# Nanobody design review: arginine repressor from a termite gut metagenome

Target arginine repressor: MQFSNNLAVIKTRPGYASGMAYDIDNRECRDILGTVAGDDTIILVLREKTKADAIRNFLSNIIPNV

Starting nanobody, numbered sequentially: QVQLVESGGGLVQAGGSLRLSCAASRSLDDFLGIGWYRQAPGKQRELVADIIVGGYKRYADSVKGRFTIARDNAKNTAYLQMNSLKPEDTAVYYCNAVDRKDDDIELWGQGTQVTVSS

Predicted structure:
């Protein structure tokens, strides 16, 4: 998972991105404004001043290899 | 160690039905995906159907409308209902699961033979 400003980029197995993004959205994390999923990539739009460690900890049970 | 055990294969006449089961030794929620691949002699292994993270079901074009995948979380079991079977469905069917914590880890069952006679 890589961060750029208020965006985070997650790579997934091909075809899994939409399902994983759905799971992230269902967790309703306040610091995540939304997700966009392709076939193997999820983009998270984060609230400004969100700390990377907080997002990594939140996702640790949803995303493999975090 | 997680194990996947298939059952329900066999010989059936064209037009018939079979139901495959894949029993997992752990909760199905421990997987990002669980489903079925098949391989006929001289052909590459192909995805038949799976249920992946988010609850999405995927089917190969060749089986849409004839095969239905389902899961029973209480029994840690995935099912593949195969209807309107054709001779070209003849293959070894393998259960496959992808680990939730490490998606480089795939588990495979031993395979079950499905033979569709004309």
């Amino acid at each position: 998972m890589q961060f750029s400003n208020n965006l985070a980029v997650i790579k997934t197995r091909p075809g899994y991105a939409s399902g994983m993004a759905y799971d992230i959205d269902n967790r309703e994390c306040r610091d995540i404004l939304g997700t966009v999923a392709g076939d193997d990539t999820i983009i998270l739009v984060l609230r400004e001043k969100t700390k990377a460690d907080a997002i990594r900890n939140f996702l640790s049970n949803i995303i493999p290899n975090v | 160690q997680v194990q996947l055990v298939e059952s329900g294969g066999g010989l059936v006449q064209a037009g018939g039905s079979l139901r495959l089961s894949c029993a997992a030794s752990r909760s199905l929620d421990d997987f990002l995906g669980i489903g079925w691949y098949r391989q006929a002699p001289g052909k590459q292994r192909e995805l038949v159907a799976d249920i992946i993270v988010g609850g999405y079901k995927r089917y190969a074009d060749s089986v849409k409308g004839r095969f239905t995948i389902a899961r029973d979380n209480a029994k840690n079991t995935a099912y593949l209902q195969m209807n309107s079977l054709k001779p070209e469905d003849t293959a070894v069917y393998y259960c496959n699961a992808v680990d939730r914590k490490d998606d480089d880890i795939e588990l495979w069952g031993q395979g079950t033979q499905v033979t569709v006679s004309s």

All structures and changes in binding described here were computed, not measured.

## V53T and R100F

In the starting binder, Val53 in CDR2 packed against target Gly19 and Met20, and Arg100 in CDR3 formed a salt bridge with target Asp23. These changes likely made a looser binder, so the parent stayed. No reliable pose emerged, but phenylalanine could not have preserved the salt bridge.

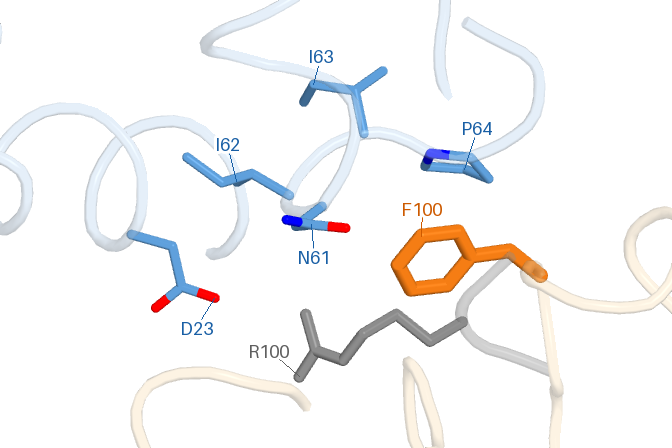
R100F laid onto the parent's pose near target Asp23 and Ile62, with the old side chain gray, the new one orange and target residues blue. Throughout, dashed lines are the polar contacts of just the one model drawn; some don't hold up in repeat predictions, and the text doesn't count them.

## L32P and V98T

Leu32 in CDR1 rested on target Tyr16 and Pro64, and Val98 in CDR3 on target Arg13. I'd call the pair a predicted loss for binding, and it was dropped. The model could not place this candidate confidently. Proline may have distorted CDR1, or threonine may have been too polar.

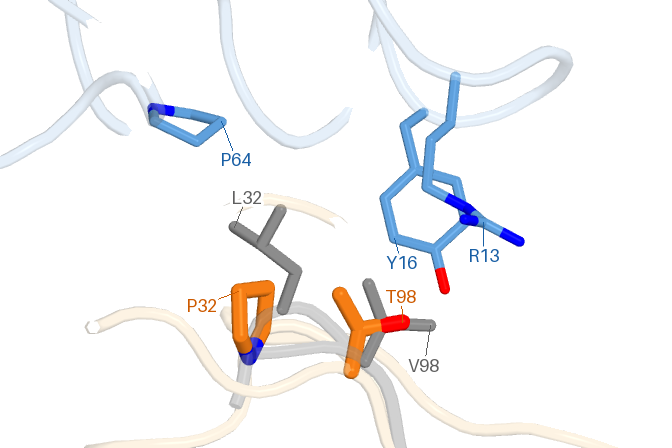
L32P and V98T laid onto the parent's pose beside target Arg13, Tyr16 and Pro64.

## V53K and R58M

Val53 lay against target Gly19 and Met20, while Arg58 in CDR2 only grazed target Pro14, Gly15 and Tyr16. We'd expect this candidate to bind more weakly than the parent, which was kept. Its pose was uncertain, though a long, charged lysine plausibly fitted poorly against the target helix.

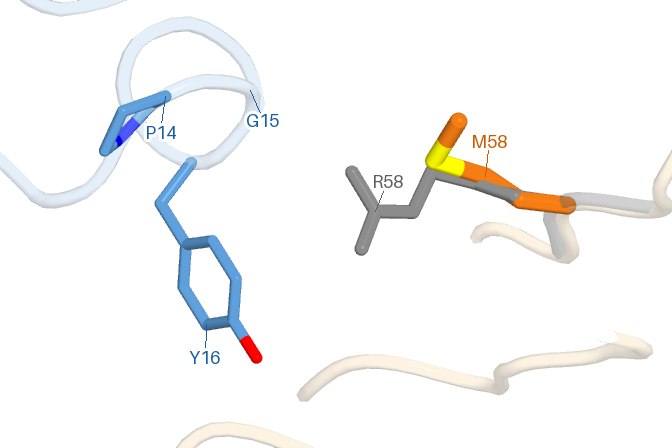
R58M laid onto the parent's pose near target Pro14, Gly15 and Tyr16.

## I52F and Y56R

In CDR2, Ile52 packed on target Tyr16, and Tyr56 on target Ser18 and Gly19. This pair was a predicted downgrade and went no further. Without a dependable pose, crowding by the larger Phe52 was only a guess at the cause.

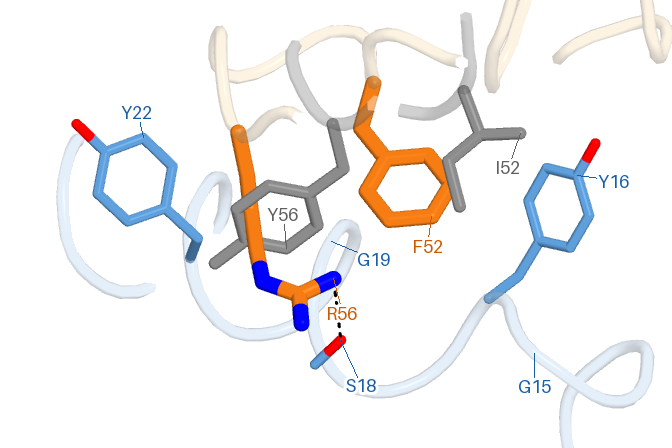
I52F and Y56R with target Tyr16, Ser18, Gly19 and Tyr22.

## I52V and V53G

Both changes shrank CDR2 side chains: Ile52, on target Tyr16, and Val53, on target Gly19 and Met20. The candidate was predicted to outperform the parent by a wide margin and replaced it.

Val52 touched both Tyr16 and Gly19, while Gly53 just brushed target Asp23. The binder's Gly54 backbone gained a hydrogen bond to Asp23, Leu32 reached Met20, and Tyr56 reached target Tyr22. Less bulk probably let CDR2 settle closer to the helix, outweighing the hydrogen bonds that binder Lys101 and Asp103 lost to target Asn65.

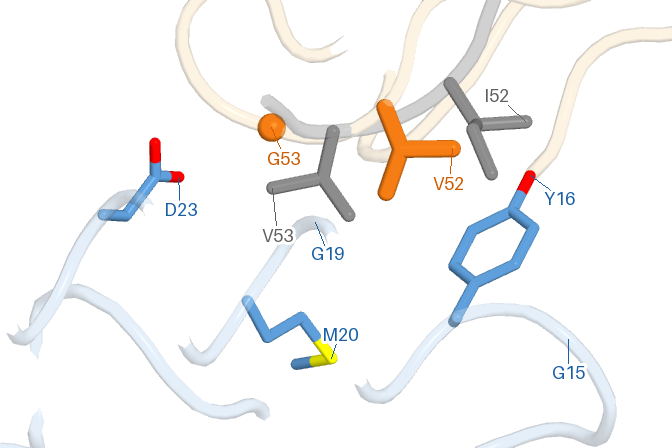
I52V and V53G with target Tyr16, Gly19, Met20 and Asp23.

## L32I and G55S

Leu32 now packed on target Tyr16, Met20 and Pro64; Gly55 in CDR2 had no steady contact. The modeled complex suggested that these changes tightened binding, and the candidate became the parent.

Ile32 kept the same partners, and Ser55 skimmed target Tyr22 and Asp23. Elsewhere, binder Arg58 gained packing on Tyr16, and Arg100 and Lys101 bonded to the backbones of target Ile62 and Asn65, respectively, though Glu106 lost its packing on target Arg13. A subtle reseating of the binder may explain the gain.

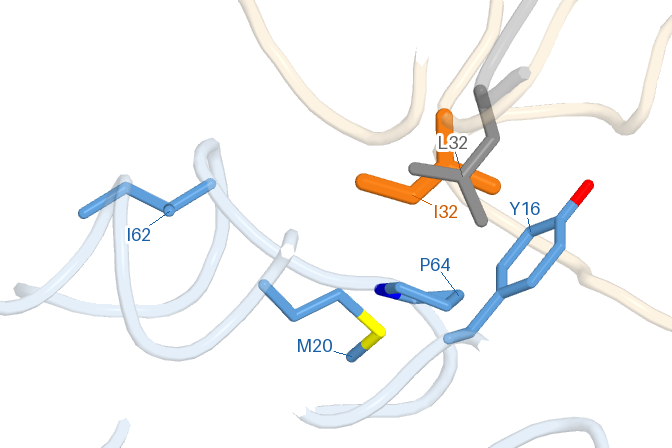
L32I with target Tyr16, Met20, Ile62 and Pro64.

## G33S and S55V

Gly33 in CDR1 lightly touched target Tyr16, as Ser55 did target Tyr22 and Asp23. The changes likely loosened binding and were not kept.

Ser33 packed on and hydrogen-bonded to Tyr16, and Val55 packed on Tyr22. However, the Gly54 backbone lost its bond to Asp23, while Arg58 and Val98 lost some packing. Binder Arg100 paired with Asp23 but approached the like-charged target Arg27. The added contacts seemed to come at the expense of better ones.

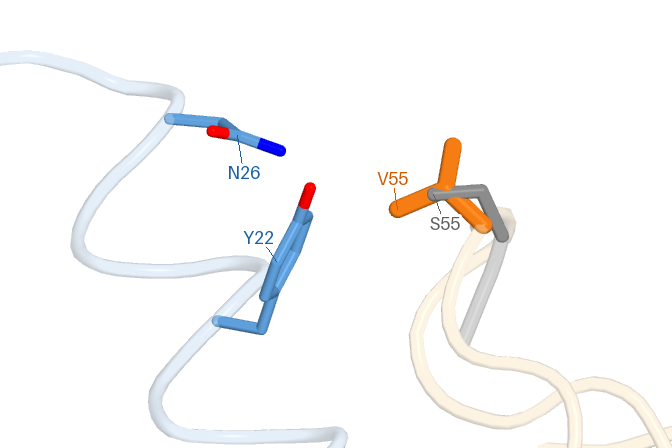
S55V with target Tyr22 and Asn26.

## G53N and D103N

Gly53 sat at the edge of target Asp23. Asp103 in CDR3 packed on target Arg13 and Pro64 and hydrogen-bonded to Arg13 (through backbone) and Asn65. I'd call this a heavy predicted loss, and the parent stood. No credible pose was found. Restoring bulk at 53 or removing a negative charge near Arg13 could each have hurt.

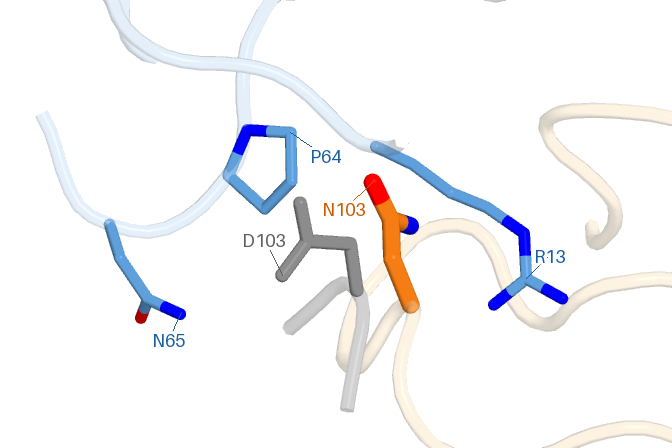
D103N with target Arg13, Pro64 and Asn65.

## G54S and Y56N

Gly54 bonded to target Asp23 through its backbone, and Tyr56 covered target Ser18, Gly19 and Tyr22. For this candidate we'd expect stronger binding than the parent's, and it was carried forward.

Ser54 kept the backbone bond and added a side-chain bond to Asp23. Asn56 touched only Gly19, which Val52 no longer reached, and Glu106 regained its packing on target Arg13. A hydroxyl suits a carboxylate partner and may have been worth more than the lost aromatic packing.

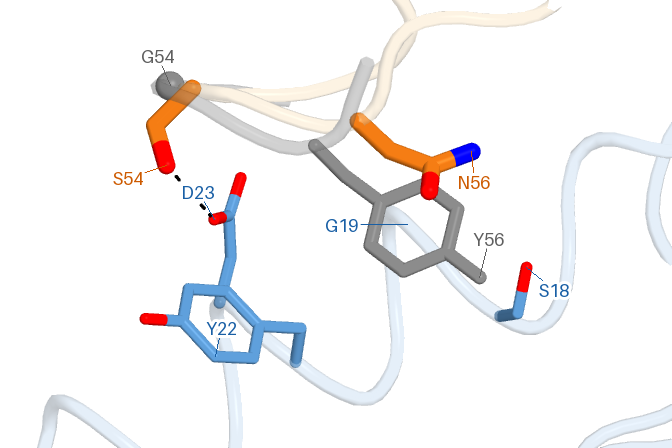
G54S and Y56N with target Ser18, Gly19, Tyr22 and Asp23.

## I32L and N56Y

These changes restored starting residues where Ile32 packed on target Tyr16, Met20 and Pro64, and Asn56 on target Gly19. The reversal was a predicted downgrade, so the parent remained.

Leu32 had the same partners, Tyr56 regained target Ser18 and Tyr22, and Val52 regained Gly19. Yet Arg58 lost its packing on Tyr16, and Arg100 and Lys101 lost their bonds to the backbones of target Ile62 and Asn65. Those contacts had arrived alongside Ile32, hinting that its shape helped position the other loops.

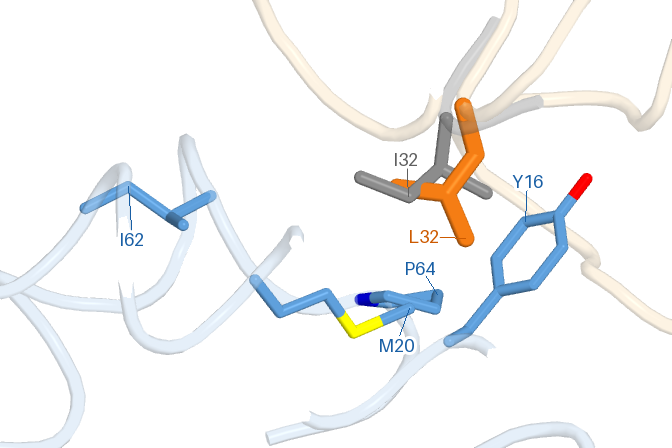
I32L with target Tyr16, Met20, Ile62 and Pro64.

## I32V and G53K

Ile32 lay against target Tyr16, Met20 and Pro64, while Gly53 made only glancing contact with target Asp23. The parent was predicted to remain much the better binder and was retained. The candidate had no trustworthy pose. Valine may have underfilled the hydrophobic patch, and lysine probably lacked room, despite the nearby acid.

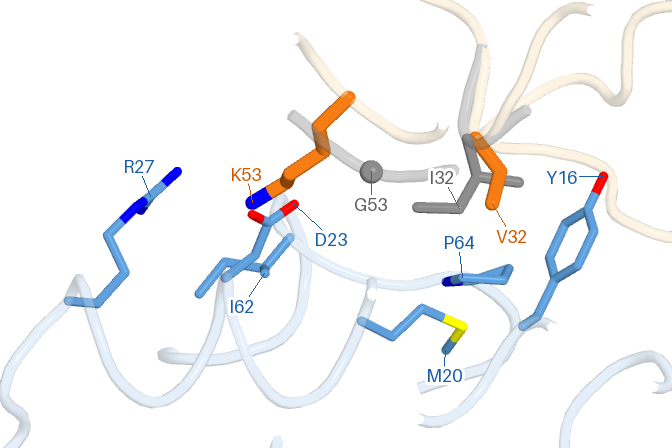
I32V and G53K laid onto the parent's pose near target Tyr16, Met20, Asp23 and Pro64.

## S55L and D103G

Ser55 grazed target Tyr22, and Asp103 engaged target Arg13, Pro64 and Asn65. The modeled complex suggested much looser binding, and the changes were discarded.

Leu55 packed on Tyr22. Gly103 made backbone hydrogen bonds with Arg13 and Asn65 but no longer packed on Arg13 or Pro64. Losing the aspartate's packing and charge was a plausible cause, although the earlier candidate with a hydrophobic residue at 55 had also fared worse.

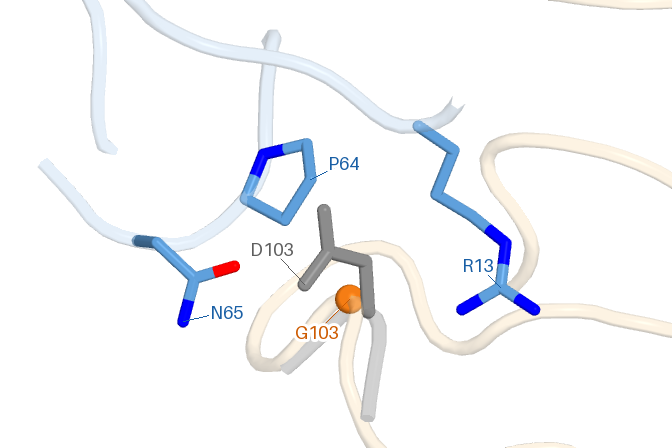
D103G with target Arg13, Pro64 and Asn65.

## I32M and R58D

Ile32 sat on target Tyr16, Met20 and Pro64. Arg58 by now hydrogen-bonded to the backbone of target Pro14 and Gly15 and packed on Gly15 and Tyr16. These changes likely made a far looser binder and were set aside. The pose was unresolved, but a short, acidic aspartate could hardly replace arginine as a donor to backbone carbonyls.

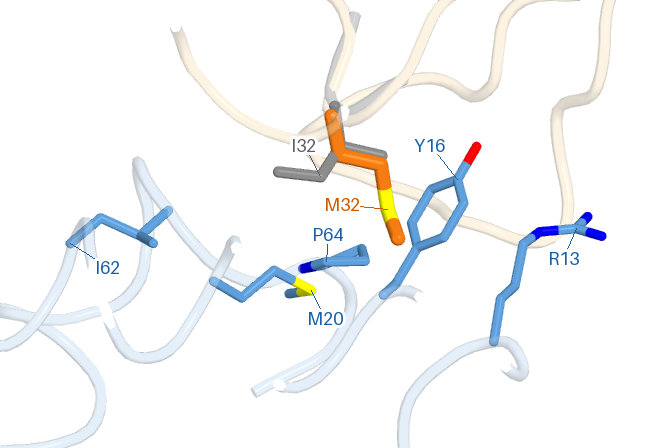
I32M with target Arg13, Tyr16, Met20 and Pro64.

## I32L and V98R

Ile32 contacted target Tyr16, Met20 and Pro64, and Val98 packed on target Arg13 and Tyr16. I'd call the pair a large predicted loss, and it was not adopted.

Both new residues kept those partners, but Arg98 put a positive charge beside Arg13. That target residue formed salt bridges with binder Asp103 and Asp104 while losing Glu106, and Arg58 lost its packing on target Gly15. Charge repulsion probably contributed, though Leu32 may have shared the blame.

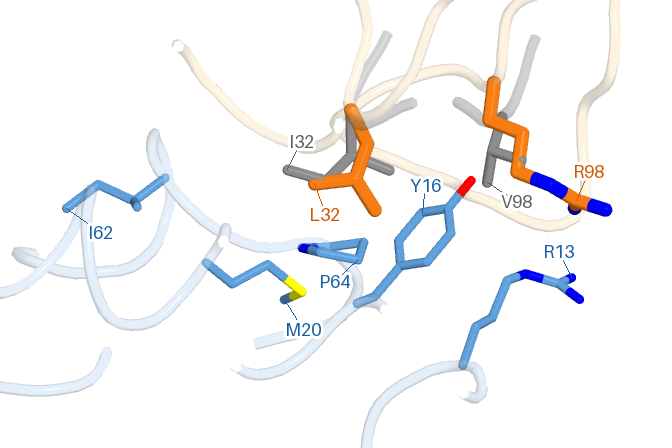
I32L and V98R with target Arg13, Tyr16, Met20 and Pro64.

## R58M and K101S

Arg58 held the target's Pro14–Tyr16 stretch. Lys101 in CDR3 hydrogen-bonded to target Asn61 and to the backbones of Ser60 and Asn65. We'd expect far weaker binding from this candidate, so the parent was kept. No convincing pose emerged. Methionine lacks arginine's hydrogen-bond donors and serine lacks lysine's reach, so both sites may have suffered.

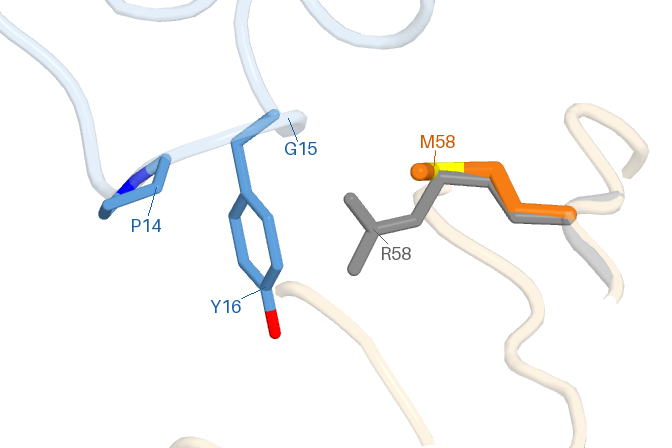
R58M laid onto the parent's pose beside target Pro14, Gly15 and Tyr16.

## N56G and D99A

Asn56 packed on target Gly19, while Asp99 in CDR3 only brushed target Pro64. The pair was a steep predicted downgrade and was dropped.

Neither new residue held a steady contact. Binder Ile32 also lost Pro64, Lys101 its backbone bond to target Asn65, and Glu106 its packing on target Arg13. The local losses hardly explained so large a drop; either old residue may have supported its loop's shape.

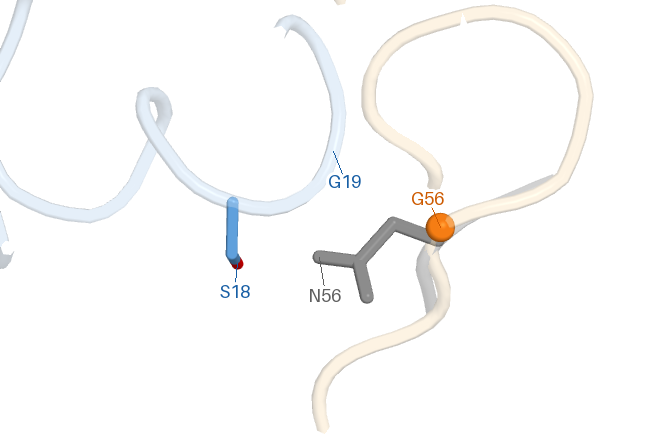
N56G with target Ser18 and Gly19.

## The resulting design

The best design came from the G54S and Y56N candidate and also carried L32I, I52V, V53G and G55S. It was predicted to bind far better than the start, with a confidently modeled interface.

Final sequence: QVQLVESGGGLVQAGGSLRLSCAASRSLDDFIGIGWYRQAPGKQRELVADIVGSSNKRYADSVKGRFTIARDNAKNTAYLQMNSLKPEDTAVYYCNAVDRKDDDIELWGQGTQVTVSS

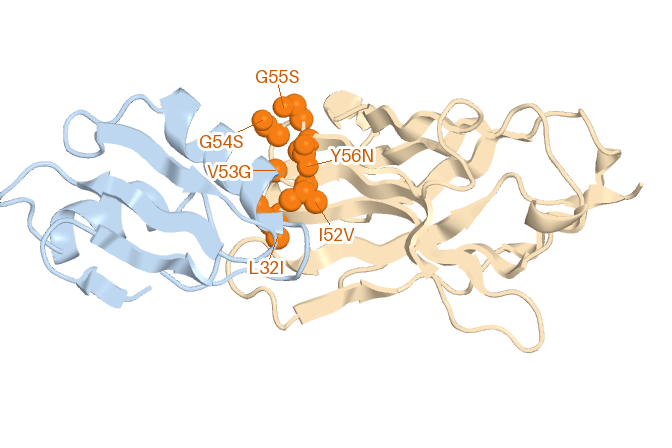
The whole final complex, with the target pale blue, the binder pale orange and side chains that differ from the start as orange spheres.

## What this target wants

Because changes always came in pairs, preferences at single positions remain inferences. The predictions favored isoleucine at binder position 32, on the hydrophobic patch of target Tyr16, Met20 and Pro64. Along the target helix they favored a compact CDR2: Val52 on Tyr16, no side chain at 53, Ser54 bonding to Asp23, a small Ser55, and Asn56 on Gly19.

The favored design also kept long, basic side chains at 58, 100 and 101, reaching target backbone at Pro14–Gly15, Ile62 and Ser60, respectively. Around target Arg13, it kept a small hydrophobic Val98 and acidic Asp103 and Glu106.

The predictions argued against bulk at 52 or 53, hydrophobic residues at 55, positive charge beside Arg13, and removing the side chains at 56, 99 or 103. Extra local packing did not bring a predicted gain when established hydrogen bonds were lost along with the established fit of the loops.